# Minibinder design review: a Desulfotomaculaceae sensory transduction regulator

The target was a bacterial sensory transduction regulator from Desulfotomaculaceae, possibly a single domain of it: MELSQGYPFSLAMLKKCRTLYEQAGLVTSWAEPSEDAPFHSLLVRFDKVGGRESSVTMELCFLPYLEEAASEGVYLLQTFITITENIFSAAAAELLKIVAKINTQLPVGAYGFFEDTGVVYFKYNIIINESAGEEAIIKTINQQSGLILHQIYLFIDAILDVAEGIKPAAEAWQSAPLL

The starting design was a 69-residue minibinder: MDQQILIMIIMSGFYPLFPSKELKEFRKDLADYLRNNEFTEKIEKKAEEVIEEIDEILEIRKENGEEPR

Modelled complex:
């Protein structure tokens, strides 16, 4: 997979988002491409989320899979949020159940689970057309980010209760707020 | 709701599309933070505008028979 050196548009969009978020008092950082993540990422940190007061980082990046489409002004924006990286394999079956139940209620994106690494995440990918214009694109990114973070707030405790073995999926689901 | 997420939702401009139950809870959190002086002056002004907008949205939904959700 070639690193995208032809994405000045996508970098400009992420930098504008960063400026807006920092002006609002949010904590951000920048991740340069690496072998494991061959794209630039804007990271936005949220502390003390939910009853567990978890730390959550929202990662915004433009994926490099659409090199030919980028030459046509079409980009793939990913929002990725790690919920936890510390689950026991014994919780895996119940975790899959709670994630599936939560996903039926989501207007966008989905929670997922990498069983091999013990990572629970949220992921949402959209197509961005450069022709829509900078203002509209920034508005779209901001709107979906607010929706996504609200969804994280609503379900993070239920997910963590199951991931840590505190509740079975059925009990965590009954306790979860509804959209 | 955590203050940082609440700020992000304010900035997002998506809240007018929330179901009424979620709008009411969001409004309550905003009002609580405003009462406790927990926002910067800039965010405080925006939060006040958002509360007024939410009240207008909820009133319109009530007049249209859309509140039962």

The site combined two helical stretches of the target, L20–A24 and N142–L154, with the G25–V27 loop and a strand around F46. The binder's first helix lay across it, presenting Q4, I5, I7, M8, I9, M11 and S12. The binder's M1, F14, F18 and E22 made further contacts.

All structures and effects on binding described here are computed estimates, and none was measured. Each candidate was built from and compared with the working design, the best one up to that point.

## M1R

M1R was predicted to give a much worse binder. Methionine had rested against target Y153, and the arginine variant had no reliable pose. A charged tip may suit that aromatic contact less well than methionine's nonpolar one.

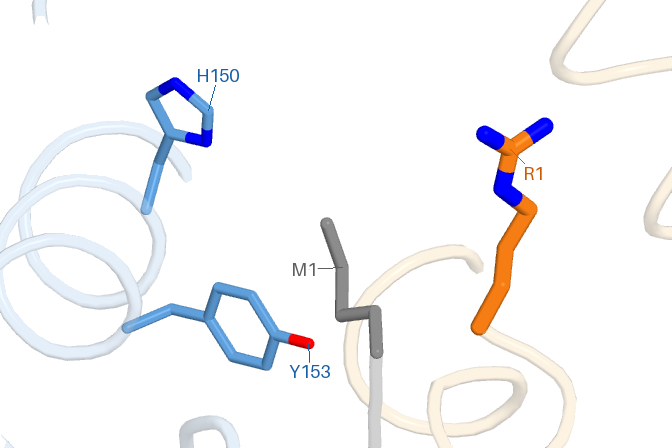
M1R near target H150 and Y153, with the old side chain gray, the new one orange and target residues blue. Only one of the repeated predictions is pictured each time, with dashes for its possible hydrogen bonds; some don't hold up in repeat predictions, and the text doesn't count them.

## S12E

For predicted binding, S12E was harmful. Serine had sat against target Q143, and the variant could not be placed with confidence. Glutamate's length and charge may be hard to accommodate so close to the target helix.

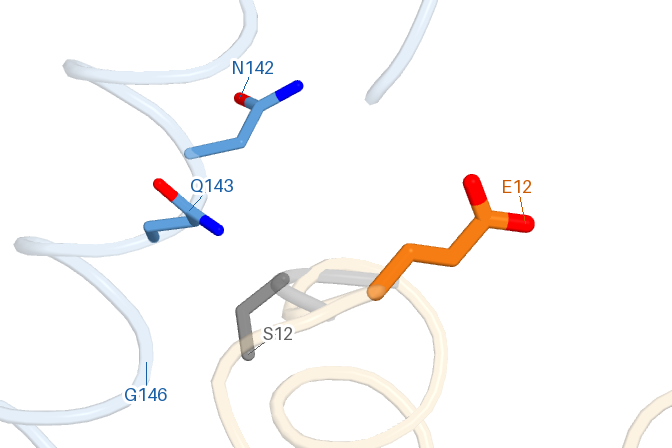
S12E laid onto the earlier pose, beside target N142, Q143 and G146.

## Q4N and M8E

Swapping in Q4N and M8E was expected to weaken binding greatly. Binder Q4 had touched target L26 and F46 and hydrogen-bonded to the D47 backbone, while M8 lay among target Y21, L26, F46, S145 and L149. No dependable pose emerged. Burying a carboxylate in that largely hydrophobic pocket would be costly, although the shorter asparagine may also have contributed.

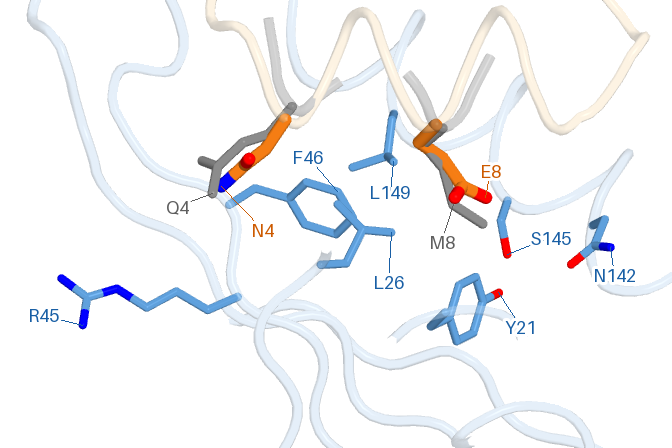
Q4N and M8E with target Y21, L26, F46, S145 and L149.

## Q4Y and M8S

The Q4Y/M8S variant was modelled as binding far less strongly, with an uncertain pose. Serine would leave most of methionine's pocket empty, and tyrosine would add bulk near the target strand. Either could explain the result.

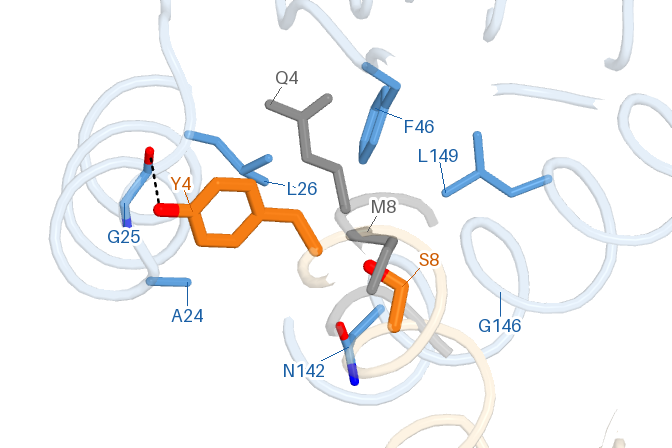
Q4Y and M8S with target L26, F46 and L149.

## I5Y and M8D

With I5Y and M8D, the complex was predicted to be less tight. Binder I5 had packed against target F46, V49 and L149, but the variant's contacts could not be trusted. Aspartate, short and charged, seemed a poor match for the M8 pocket, though its effect was not separated from tyrosine's.

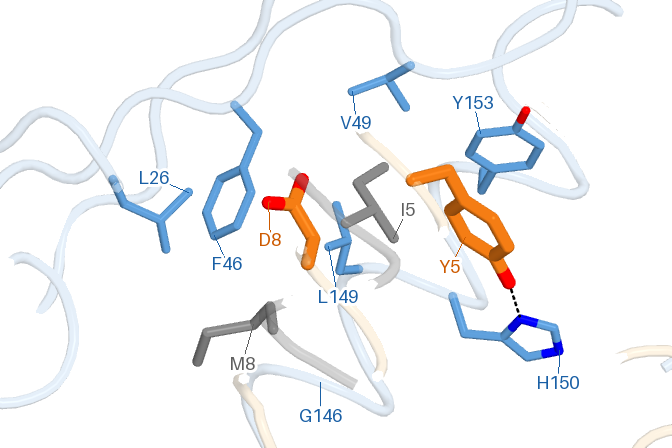
I5Y and M8D with target F46, V49, L149, H150 and Y153.

## Q4L and E22L

Q4L with E22L gave a much poorer predicted binder. Leucine side chains could replace neither the hydrogen bond from binder Q4 to the target's D47 backbone nor that from binder E22 to target H150. Without a credible pose, it remained unclear whether either loss was responsible.

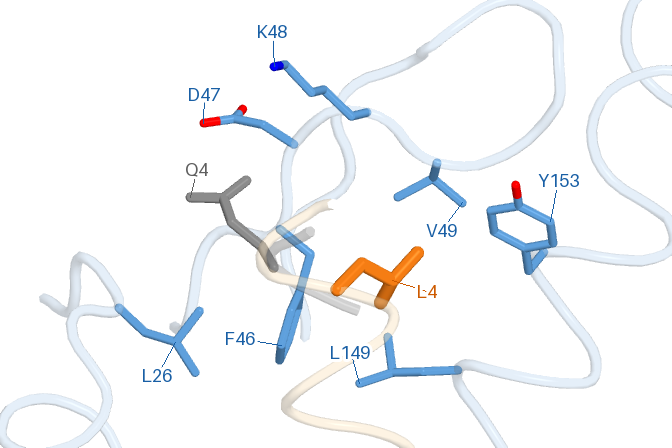
Q4L near target L26, F46 and D47.

## I7F

I7F was detrimental to computed binding. Isoleucine had contacted target L26, and the variant found no convincing placement. Since both side chains are hydrophobic, the difficulty was presumably one of shape or size.

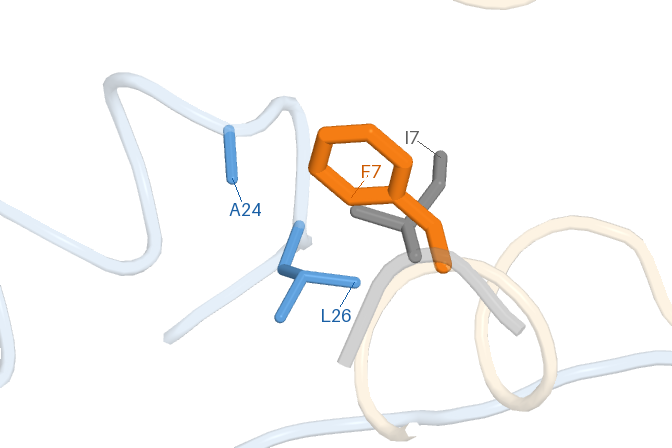
I7F beside target A24 and L26.

## M1I and M8I

Introducing M1I and M8I was expected to leave a far weaker binder. The pose became unreliable even though both positions stayed nonpolar. Branched isoleucine may not follow flexible methionine into the target pocket or onto target Y153.

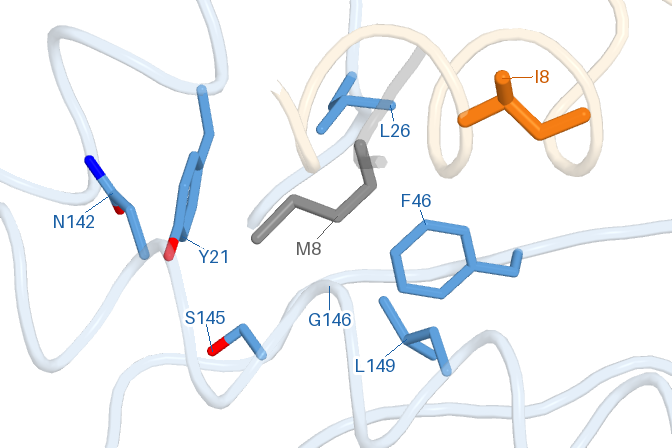
M8I laid onto the earlier pose, among target Y21, L26, F46 and L149.

## M8F and S12N

The M8F/S12N variant was predicted to bind much less strongly, and its placement was doubtful. A rigid ring might crowd the M8 pocket, while asparagine would need more room than serine beside target Q143.

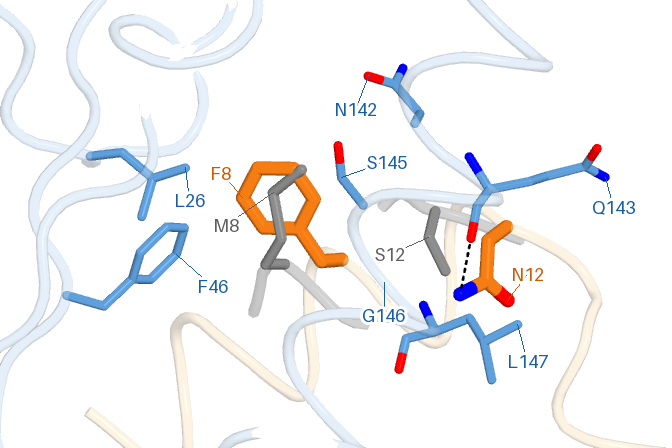
M8F and S12N with target L26, F46, Q143 and G146.

## M1F and M8F

The complex carrying M1F and M8F was modelled as far less tight, again without a trustworthy pose. Target Y153 and the M8 pocket both offered aromatic partners, but these apparently could not compensate for losing the methionines' fit.

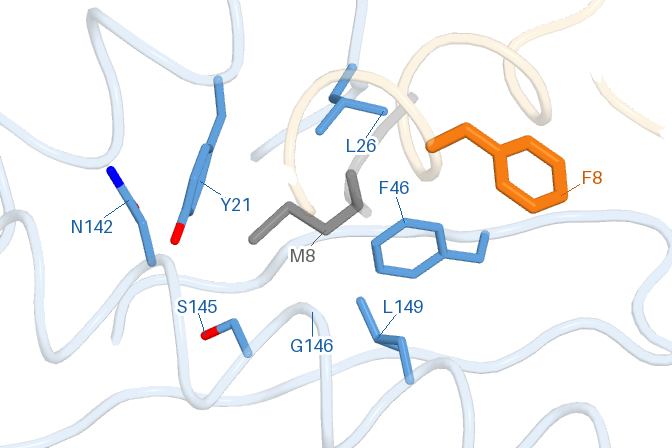
M8F laid onto the earlier pose, among target Y21, L26, F46 and L149.

## I5V and M11R

I5V with M11R made a worse binder in the prediction. Binder M11 had covered target L20, Y21 and A24, and the variant's pose was unresolved. Arginine would bring charge to that nonpolar patch, while valine would reach less far toward target F46 and L149.

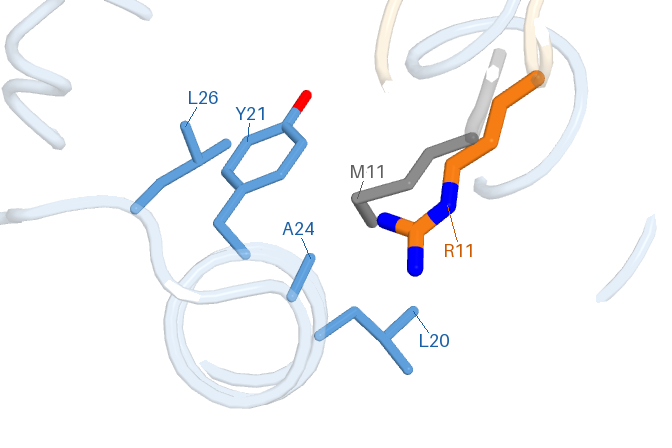
M11R near target L20, Y21 and A24.

## Q4R and I7L

For expected binding, Q4R with I7L was very harmful. Both original residues had touched target L26, and no firm pose survived. Arginine's length or leucine's different branching might have disturbed that packing. The working design was still the starting sequence.

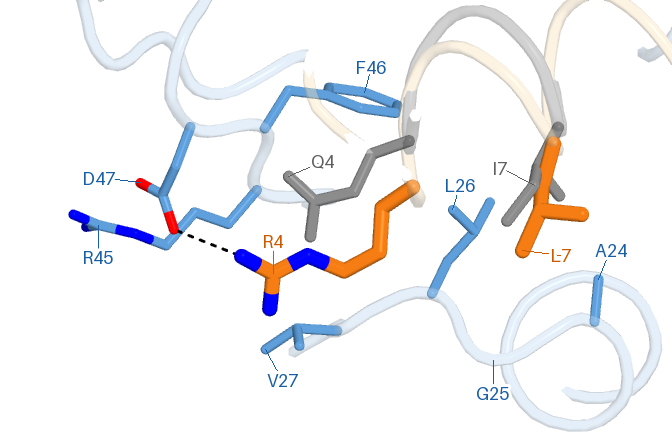
Q4R and I7L with target L26, R45, F46 and D47.

## I5Y and F14M

Swapping in I5Y and F14M was predicted to strengthen binding, and both were carried forward. Binder Y5 kept isoleucine's contact with target L149, gave up F46 and V49, and reached Y153 while hydrogen-bonding to H150. Binder M14 kept target Q143 but lost L147.

Elsewhere, binder D2 met target D47, and I7 gained target A24 and G25. Binder Q4 lost its bond to the D47 backbone, and I9 left target H150. Tyrosine's ring plausibly suited the surface around Y153, but neither mutation was tested alone. Its presence here also suggested that M8D had spoiled the earlier I5Y candidate.

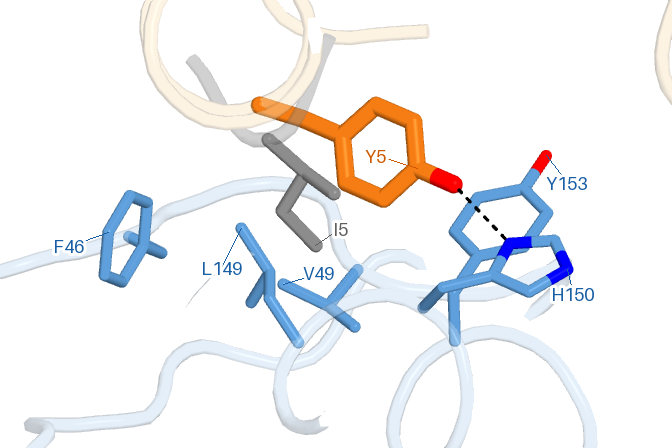
I5Y with target F46, V49, L149, H150 and Y153.

## P19S and E22Y

The P19S/E22Y variant was computed to bind much more strongly and became the working design. Binder E22 had by then only grazed target H150, L154 and P177, whereas Y22 packed against H150 and Y153. Binder P19 had brushed target L178 and L179, and S19 made no lasting contact.

Binder Y5 lost its hydrogen bond to target H150, and S12 moved off target Q143. The new aromatic packing was the likeliest source of the gain, although removing proline could also have helped the backbone settle.

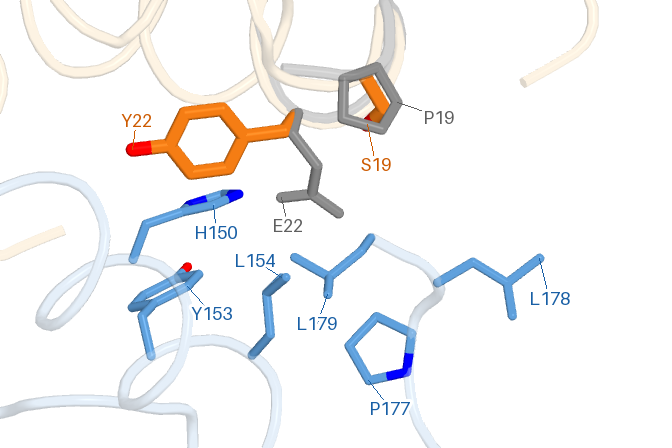
P19S and E22Y with target H150, Y153, L154 and P177–L179.

## E59K

With E59K, the predicted complex was about as tight as before, and the mutation was not kept. Neither side chain, on the binder's third helix, held a contact with the target, which probably explained why reversing the charge mattered so little.

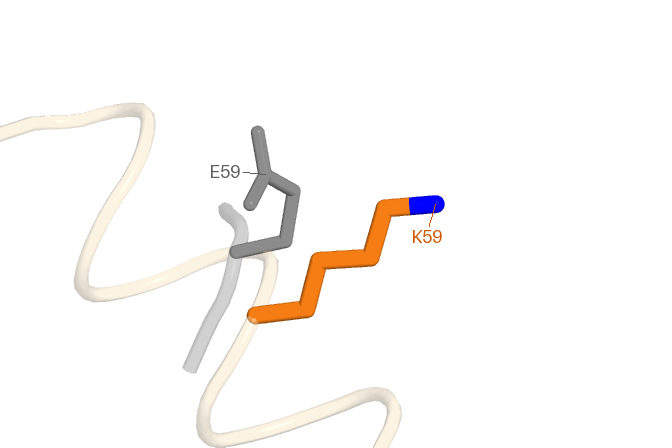
E59K, with no target residue close enough to be drawn.

## I43V

I43V was a roughly neutral change in the model and was left out. Both residues touched target A24 from the binder's third helix, so isoleucine's extra carbon appeared dispensable.

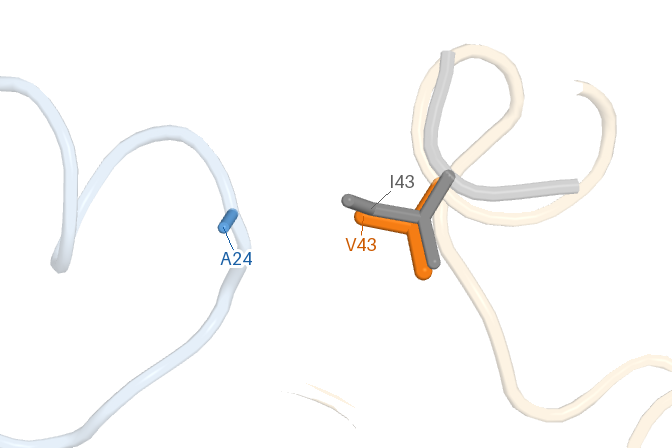
I43V beside target A24.

## Q4E

For predicted binding, Q4E was largely inconsequential, and glutamine stayed. Glutamate preserved the packing against target L26 and F46, although binder D2 lost touch with target D47. The near-identical shape may have mattered more than the charge.

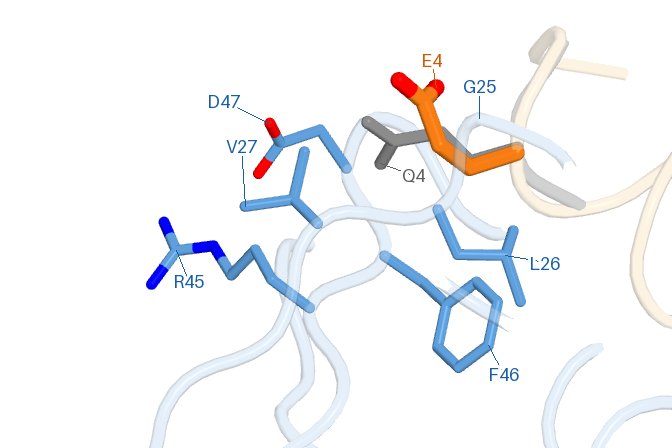
Q4E with target L26, V27, R45, F46 and D47.

## T40V

Introducing T40V was expected to give a stronger binder, and it was adopted. Threonine, in a binder loop, had made no persistent target contact, whereas valine packed against target A24. Replacing a hydroxyl with a methyl probably extended the nonpolar patch that binder I7, M11 and I43 formed there.

Binder Q4 also gained a hydrogen bond to the target's V27 backbone. Binder D2 left target K48 and bonded to the D47 backbone, at the possible cost of bringing two negative charges together.

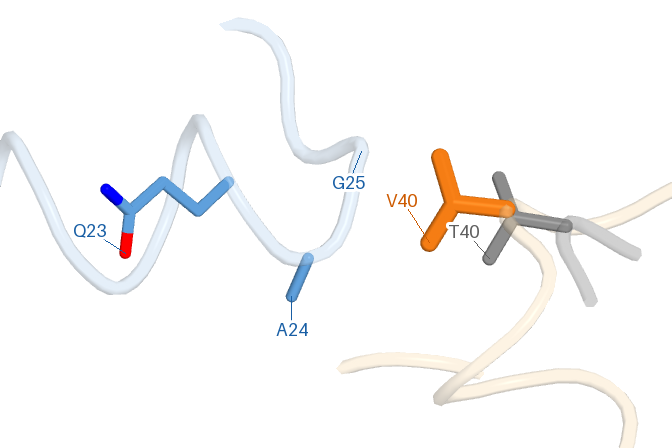
T40V near target Q23, A24 and G25.

## The resulting design

The best design carried I5Y, F14M, P19S, E22Y and T40V: MDQQYLIMIIMSGMYPLFSSKYLKEFRKDLADYLRNNEFVEKIEKKAEEVIEEIDEILEIRKENGEEPR

It was predicted to bind far better than the starting design, with a confidently modelled interface.

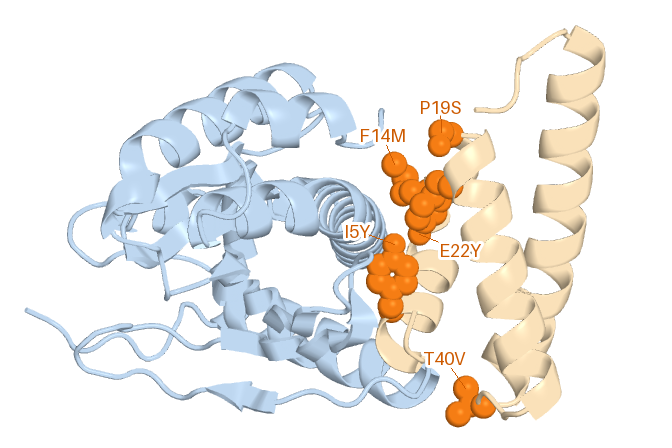
The whole final complex, with the target pale blue, the binder pale orange and side chains that differ from the start as orange spheres.

## What the predictions favored

The predictions favored a hydrophobic first helix, with flexible M8 against target Y21, F46, S145 and L149. Every candidate replacing M8 fared worse, though each carried a second mutation. Binder I7 and M11, joined by small aliphatic residues at 40 and 43, covered target A24. Position 4 suited a glutamine-sized side chain, with Q4 ultimately bonding to the target's V27 and R45 backbones.

Around target H150 and Y153, the models favored aromatic packing from binder Y5, F18 and Y22, though both tyrosines arrived in double mutants. Binder M1 also rested on Y153, and binder E25 hydrogen-bonded to it.

The changes to avoid, on the starting design's evidence, were arginine at 1, phenylalanine at 7 and glutamate at 12. Less certainly, the predictions also argued against charged, small, branched or aromatic replacements at 8, and arginine at 11.